Substitutions in an antibody Fv against a Rhodobacterales toxin

Our target was a toxin from Rhodobacterales: MANSYDLSKKAKDDLRGIWDYSEDRWGEQQADVYYRDIFKTIERLVSGELKGRKADVRAGYLKYPVGRHFLYFTKVEGRINIVRVLHQRMEVTRHL

We started from this Fv, numbered sequentially along each chain: VH: EVQLVESGGVLVKPGGSLKLSCAASGFTIEEEFMSWVRQTPEKRLEWVATIEQMLDDTYYTDDVKGRFTVSRDNARNNLFLQMSHLRSEDTGIYYCSRGAPKSGNDFWGRGTTLTVSS VL: DIQMTQSPTSLSVSVGETVTITCRISENIGNNLAWYQQKEGKSPQLLVYAASNLADGVPSRFSGSGSGTQYSLKINSLQSEDFGNYYCQHRNYNSITFGGGTKVEIK

Backbone model:
């Protein structure tokens, strides 16, 4: 079975906001690099090279750091479902 | 060094189907918003379709929904527009263009001409 | 639905004159407004993005301004290479709308 992942609607909105913020603060080139690093990290989670840690907020949720953010996701039968991409300082219980 | 080269525009009868291609070089199309924009014989510019950077989400102007599909081949750095149920009002020059919402469409190809006529 | 009204439809002017083209949008949908120039037989070229930023290589005689529902492109001391068609555009991540165009031609 080919490895794959899904992004929730909220995770896509998180990503769009991250790109916009990064572009405003550091410019397009750095925003592209940061954005690409997030997607590369997701692919490495899909492949099993990287493993998430248990996210204390909810059973079955995992997290993995990338830059100044955490990827929050679930894993079911090898499929990664990205639920949110939140800044490391955010209060997780309000946003999950 | 950035280039966008559209191809595939021809004369087609109403109801027909056609696939347009856009070959990109000098940048990676997966990393950009990529759009199809057409210019009517009356010189109006009309947005047709956009594929979103990295996320692969696609967006269409209302009158082409269900008839046109935008896609890309990231390995070959090509953008496509698959068209079906063509109408005479689809006649125009079809441009491939890149650019994010805030940046505008900062690069445009030379265009390929589609004529839909009996 | 969003409507964009670009005016005037055409202008007849002499080299050295100042030109202003306006673009009105039916509602305030943000400042992702761009201006394009298209010369006969050529593709559109970006002049201004985000309402007021000049694209790379665009001469300083061009300027964009405005916010909300009304935007303008100004050409100070028009040059012979500035004749052609001009278009405003609004966009967000999921839609693009163009104005109807303005033809700028020699008097």
């Amino acid at each position: 079975m080919a490895n794959s992942y899904d992004l929730s609607k909220k995770a896509k909105d998180d990503l769009r906001g991250i790109w916009d913020y990064s572009e405003d603060r550091w410019g397009e080139q750095q925003a592209d690099v940061y954005y690409r690093d997030i997607f590369k990290t997701i692919e490495r989670l899909v492949s099993g090279e990287l493993k998430g840690r248990k996210a204390d907020v909810r059973a079955g949720y995992l997290k993995y750091p990338v830059g100044r953010h955490f990827l929050y996701f679930t894993k079911v039968e090898g499929r990664i479902n990205i639920v949110r991409v939140l800044h490391q300082r955010m209060e997780v219980t309000r946003h999950l | 060094e950035v280039q966008l080269v559209e191809s595939g525009g021809v004369l087609v009868k109403p109801g027909g189907s056609l696939k347009l291609s856009c070959a990109a070089s000098g940048f990676t199309i997966e990393e950009e918003f990529m759009s199809w924009v057409r210019q009517t014989p009356e010189k109006r510019l009309e947005w047709v379709a956009t594929i979103e950077q990295m996320l692969d989400d696609t967006y269409y102007t209302d009158d082409v929904k269900g008839r046109f599909t935008v896609s890309r081949d990231n390995a070959r750095n090509n953008l496509f527009l698959q068209m079906s149920h063509l109408r005479s009002e689809d006649t125009g020059i079809y441009y491939c263009s890149r650019g994010a919402p805030k940046s505008g469409n900062d690069f445009w190809g030379r265009g390929t001409t589609l004529t839909v006529s009996s | 639905d969003i409507q964009m009204t670009q005016s005037p439809t055409s202008l007849s002017v002499s080299v050295g004159e100042t030109v202003t083209i306006t673009c009105r949008i039916s509602e305030n949908i943000g400042n992702n407004l761009a201006w394009y120039q298209q010369k006969e037989g050529k593709s559109p070229q970006l002049l201004v993005y985000a309402a007021s930023n000049l694209a790379d290589g665009v001469p300083s005689r061009f300027s964009g301004s405005g916010s909300g529902t009304q935007y303008s492109l100004k050409i100070n001391s028009l040059q012979s290479e500035d004749f052609g068609n001009y278009y405003c555009q609004h966009r967000n991540y999921n839609s693009i709308t163009f104005g109807g165009g303005t033809k700028v031609e020699i008097k």

All structures here were modelled, so take every effect on binding as a prediction rather than a measurement.

Introduced into the starting design, our first baseline, VH D57Q+K102R was a large setback for predicted binding. Asp57 in CDR-H2 had formed salt bridges with the toxin's Lys12 and Arg16, and Lys102 in CDR-H3 with its Glu23 and Asp24. The candidate could not be placed reliably. Glutamine gives up a charge while arginine keeps one, so we might suspect position 57, but the two changed together.

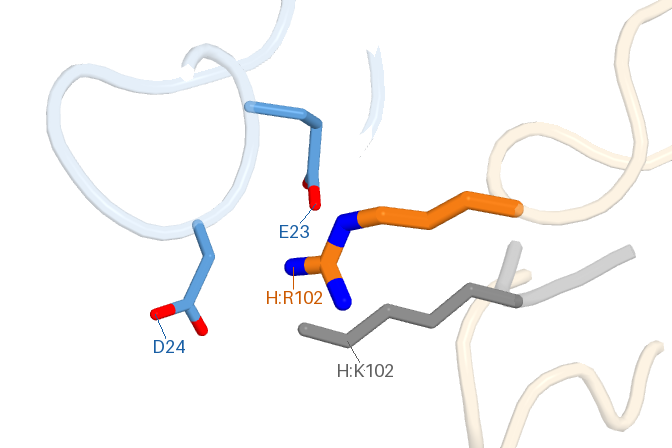
VH K102R beside toxin Glu23 and Asp24, with the old side chain gray, the new one orange and toxin residues blue. The close-ups each come from a single predicted structure, whose polar contacts are dashed; the text follows the consensus of the predictions, so the two can differ.

Predicted binding under VH E31N+K102N was severely impaired. Glu31 in CDR-H1 had paired with the toxin's Arg36, and Lys102 with its two acids. Neutral asparagine can make neither kind of salt bridge, which may be why no trustworthy complex emerged.

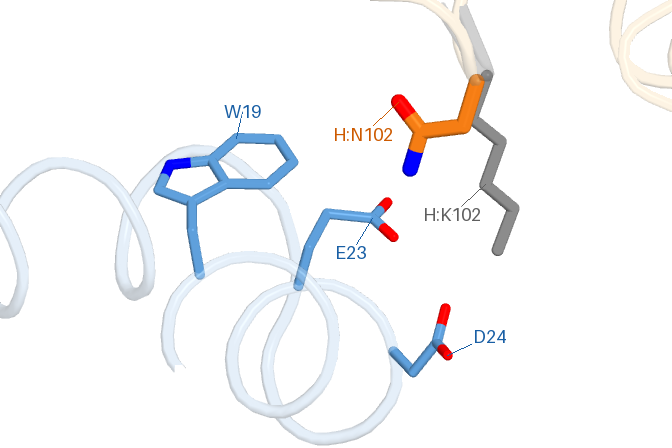
VH K102N, laid onto the baseline pose, near toxin Trp19, Glu23 and Asp24.

Carrying VH E31D+E32Y, the binder improved on the baseline in predicted binding. Asp31 kept the salt bridge to toxin Arg36. Glu32 had sat close to the toxin's Glu28 and Asp32, acid against acid, whereas Tyr32 only grazed Glu28. VH Pro101 also came to rest on toxin Trp19. Relief of repulsion is a plausible explanation, though neither substitution was tested alone. This became the baseline.

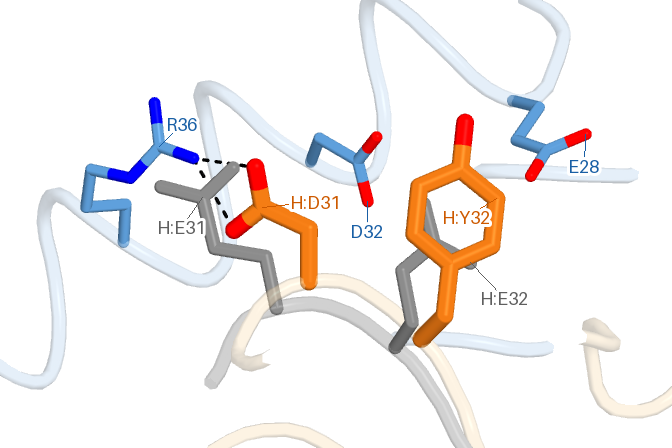
VH E31D+E32Y with toxin Glu28, Asp32 and Arg36.

Next came VH Q53I+K102N, which was predicted to underperform that baseline badly. Gln53 in CDR-H2 had lain against toxin Tyr35, and Lys102 had paired with toxin Asp24. The model gave no dependable arrangement. The lost charge could be responsible, as could branched isoleucine in place of a flexible, polar side chain.

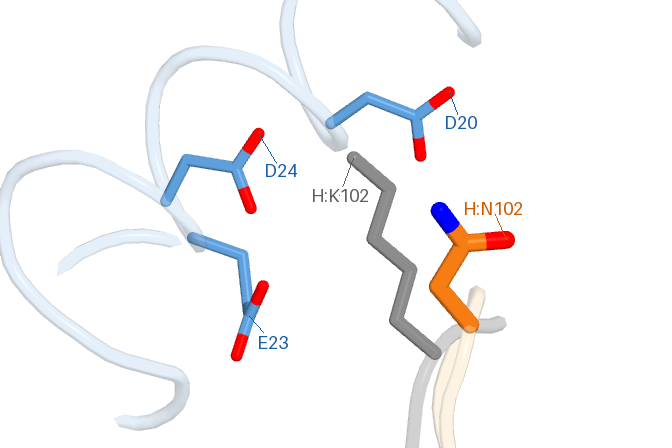
VH K102N, overlaid on the baseline pose, with toxin Asp20, Glu23 and Asp24.

Following VH E52I+Y59H, the complex showed much poorer predicted binding. Both original CDR-H2 residues had held the toxin's Arg16, Glu52 by a salt bridge and Tyr59 by a hydrogen bond. Isoleucine offers arginine no charge, and histidine has a shorter reach than tyrosine. That fits the uncertain placement we got.

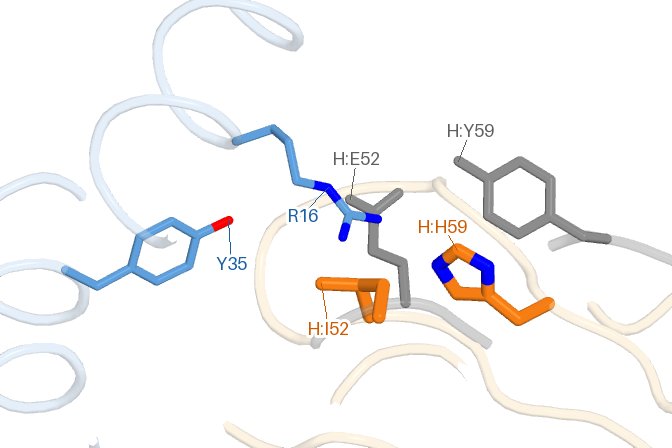
VH E52I+Y59H with toxin Arg16 and Tyr35.

Introduced into CDR-H3, VH A100R+S103R was a large improvement for predicted binding. Ala100 and Ser103 had only brushed toxin Glu28. Now Arg100 lay against the toxin's Trp19 and formed a salt bridge with its Asp32, while Arg103 paired with its Glu23 and pressed on Glu28. Long, positive side chains apparently reached an acidic helical surface that the small ones had left unused. We carried both forward into the new baseline.

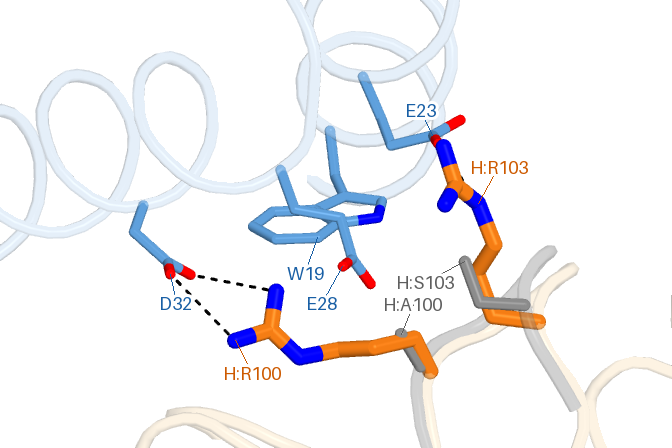
VH A100R+S103R among toxin Trp19, Glu23, Glu28 and Asp32.

Predicted binding under VH D31Y+K102Y was impaired. The salt bridges to toxin Arg36 and Asp24 from these positions vanished, and the binder shifted. Tyr31 contacted the toxin's Trp19, Glu28 and Asp32, hydrogen bonding to the last, while Tyr102 hardly reached the surface. VH Glu30 took over Arg36, and VH Tyr32 and Phe33 gained contacts, but VH Met54 left Phe39 and VH Asp57 lost its bridge to Arg16. The new contacts apparently did not repay the old ones.

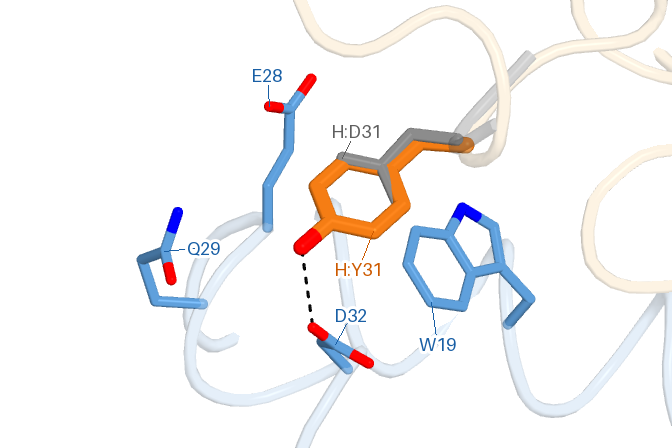
VH D31Y with toxin Trp19, Glu28, Gln29 and Asp32, the old binder laid onto the new pose.

Carrying VH Q53M+R103D, the binder fell far below the baseline in predicted binding. Gln53 had by now been resting on toxin Trp19, and Met53 found no consistent partner. Asp103 put a negative charge beside toxin Glu23, where there had been a salt bridge. The binder moved, VH Arg100 lost toxin Asp32, and VH Pro101 lost Trp19. Repulsion probably contributed.

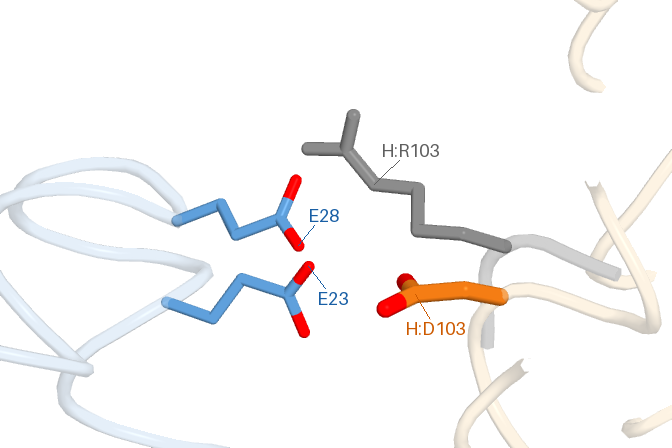
VH R103D with toxin Glu23 and Glu28.

Then we had VH P101Y+K102Q, which underperformed the baseline in modelled binding. Pro101 had sat on toxin Trp19, and Tyr101 sat on toxin Asp20 instead. Lys102 had contacted Asp20 and paired with Asp24, whereas Gln102 merely skimmed Asp20. The loop gave up both a ring contact and a charge pair, and either could account for the decline.

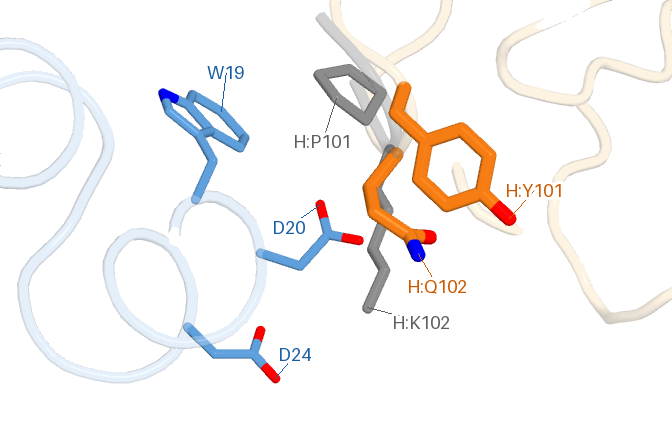
VH P101Y+K102Q with toxin Trp19, Asp20 and Asp24.

Following VH E52I+Q53Y, the complex showed sharply impaired predicted binding. The baseline had Glu52 paired with toxin Arg16 and Gln53 on toxin Trp19, but this candidate's position was unresolved. Isoleucine at 52 had now fared badly with two different partners, which suggests that the acid matters, although a bulky Tyr53 may have added trouble.

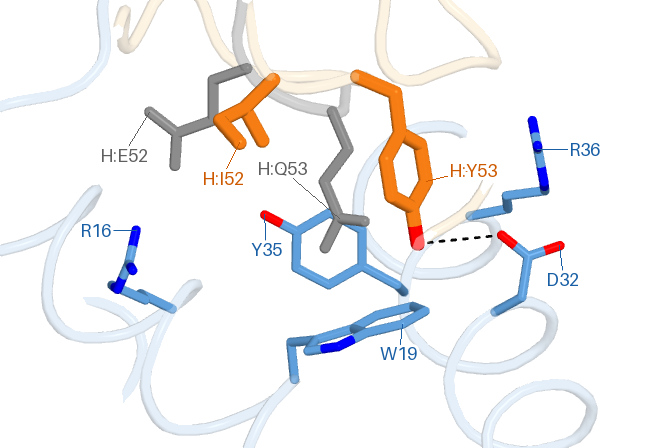
VH E52I+Q53Y with toxin Arg16, Trp19, Asp32, Tyr35 and Arg36.

Introduced together, VH M54G+R100S were a major setback for predicted binding. Met54 in CDR-H2 had covered the toxin's Tyr35 and Phe39, and Arg100 had joined Trp19 and Asp32. No credible complex was found. Glycine and serine are presumably too small to supply that packing, and serine has no charge.

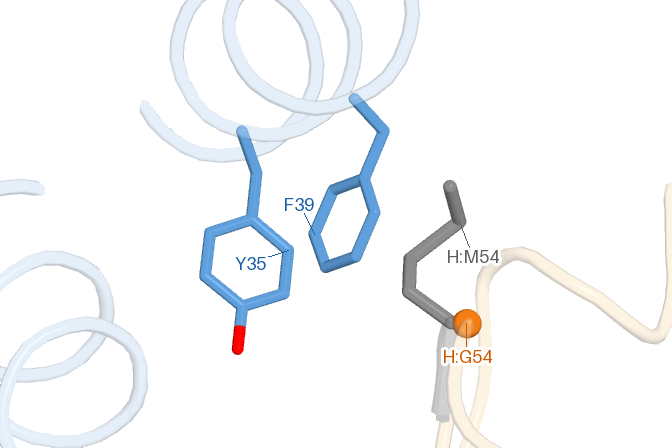
VH M54G, superimposed on the baseline pose, with toxin Tyr35 and Phe39.

Predicted binding under VH L55G+R100Y was greatly impaired. Leu55 in CDR-H2 had leaned on toxin Phe39, and glycine has no side chain to do so. Tyrosine at 100 might still lie on Trp19, but it cannot replace the salt bridge to toxin Asp32. With the placement unreliable, these remain chemical guesses.

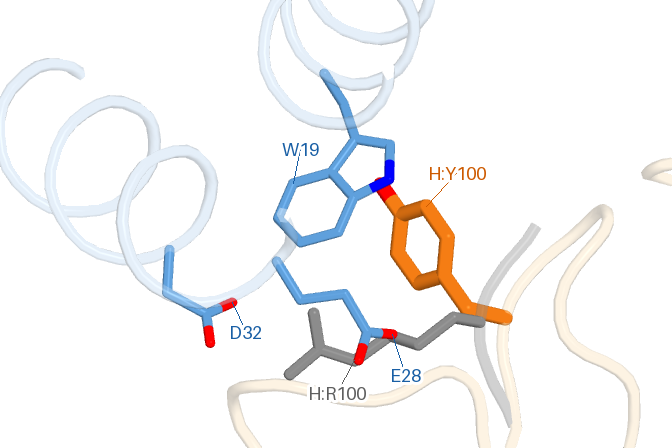
VH R100Y, laid onto the baseline pose, with toxin Trp19, Glu28 and Asp32.

Carrying VH Q53G+D57Y, the binder was far behind the baseline in predicted binding. Gone were the side chain that rested on toxin Trp19 and the acid that bridged toxin Lys12 and Arg16, and the model settled on no clear arrangement. As with D57Q, a neutral residue probably served those two positive charges poorly.

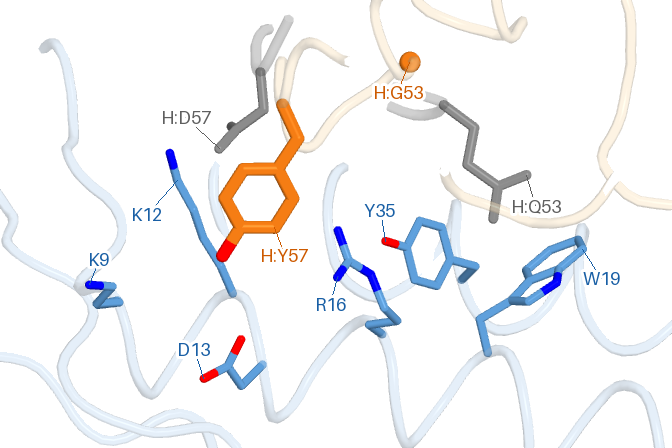
VH Q53G+D57Y with toxin Lys9, Lys12, Asp13, Arg16, Trp19 and Tyr35.

That brings us to VH M54F+P101R, which was predicted to underperform the baseline. Phe54 kept methionine's contacts with toxin Tyr35 and Phe39 and added Arg36. Arg101 kept proline's contact with Trp19 and added a salt bridge to toxin Asp20, while VH Arg100 reached Glu28. These gains do not explain the result. Perhaps proline had helped hold the loop's shape, or the rigid phenyl ring fitted less comfortably than methionine.

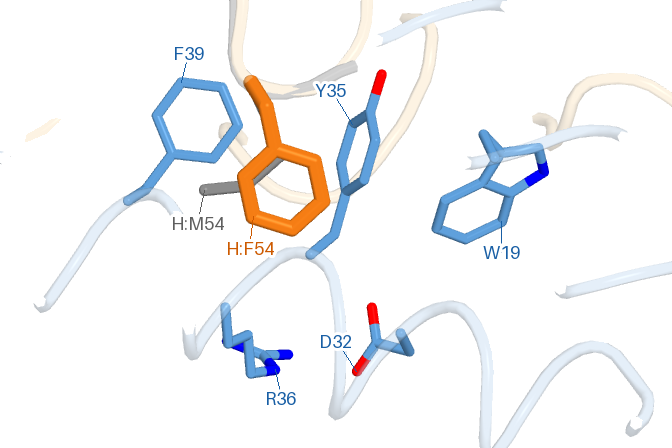
VH M54F with toxin Trp19, Asp32, Tyr35, Arg36 and Phe39.

Following VH R100K+R103N, the complex showed essentially unchanged predicted binding. Lys100 kept the Trp19 contact and the salt bridge to toxin Asp32, and it also touched Glu28. Asn103 traded the bridge to toxin Glu23 for a hydrogen bond to Glu28, and VH Gln53 came off Trp19. So either long, positive residue seemed to serve at 100, and in that company 103 did not need a charge. The baseline stayed as it was.

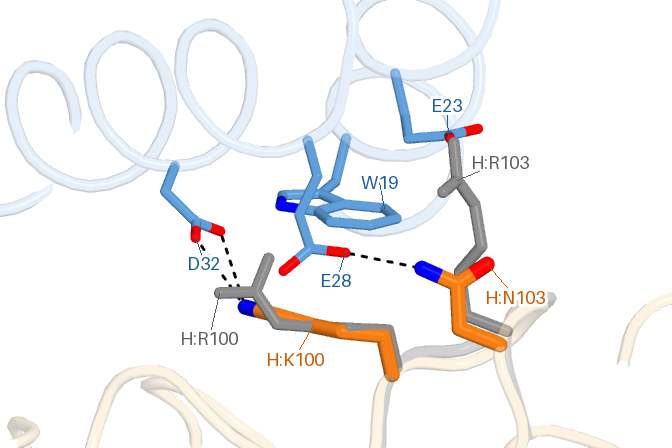
VH R100K+R103N with toxin Trp19, Glu23, Glu28 and Asp32.

Introduced across the two chains, VH L55Q + VL Y93E was a large setback for predicted binding. Gln55 still met toxin Phe39 and also reached Leu7 on a strand, putting a polar amide against hydrophobic residues. Tyr93 in CDR-L3 had lain against toxin Arg16, which Glu93 scarcely touched despite its opposite charge. VH Asp57 lost its bridge to Arg16, VH Arg103 left Glu28, and VH Gln53 moved from Trp19 to Tyr35. A looser hold on Arg16 may have been part of the cost.

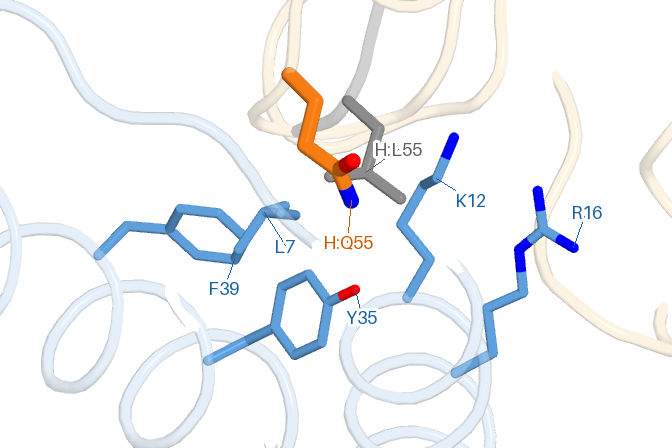
VH L55Q with toxin Leu7, Lys12, Arg16, Tyr35 and Phe39.

Predicted binding under VH M54D+R103S was heavily impaired. The binder shifted, with Asp54 pairing with toxin Arg25 in place of methionine's contacts on Tyr35 and Phe39. Ser103 kept no regular contact where arginine had held Glu23 and Glu28, and VH Gln53 left Trp19. Since a neutral residue at 103 had been tolerated once, the acid at the aromatic patch is the likelier cause, though it was not isolated.

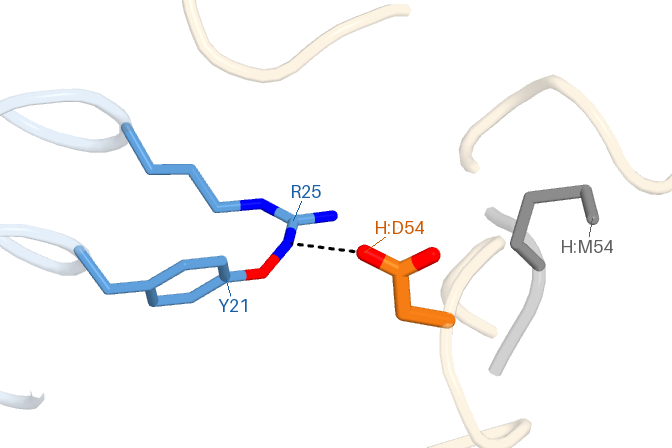
VH M54D with toxin Tyr21 and Arg25, the old binder laid onto the new pose.

The best design overall carried VH E31D+E32Y+A100R+S103R. Its interface was modelled with confidence, and it was predicted to bind far better than the start.

Here is its sequence: VH: EVQLVESGGVLVKPGGSLKLSCAASGFTIEDYFMSWVRQTPEKRLEWVATIEQMLDDTYYTDDVKGRFTVSRDNARNNLFLQMSHLRSEDTGIYYCSRGRPKRGNDFWGRGTTLTVSS VL: DIQMTQSPTSLSVSVGETVTITCRISENIGNNLAWYQQKEGKSPQLLVYAASNLADGVPSRFSGSGSGTQYSLKINSLQSEDFGNYYCQHRNYNSITFGGGTKVEIK

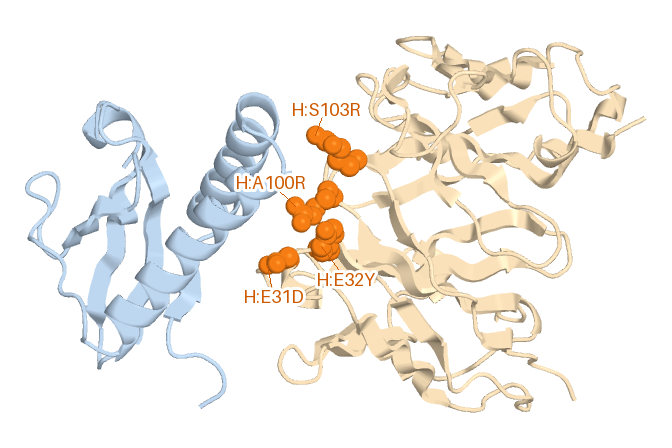
The final complex, with the toxin pale blue, the binder pale orange and side chains that differ from the start as orange spheres.

So what did this toxin want? Substitutions always came in pairs, so our reading of any one position is an inference. The predictions favored matching charges along its helices. On the basic side, that meant an acid at VH 31 for Arg36, VH Glu52 for Arg16, and VH Asp57 for Lys12 and Arg16, with VH Tyr59 and VL Tyr93 also holding Arg16. On the acidic side, it meant arginine or lysine at VH 100 for Asp32, VH Lys102 for Asp24, and arginine at VH 103 for Glu23, or asparagine there alongside Lys100.

They also favored covering the toxin's aromatic residues, with VH Met54 and Leu55 on the Tyr35 and Phe39 patch, and VH Gln53, Pro101 and the long side chain at 100 on Trp19. They disfavored acids at VH 32 and 103, neutral replacements for the charges at VH 52, 57, 100 and 102, and glycine or polar residues at VH 54 and 55. And extra contacts alone were no assurance of better predicted binding.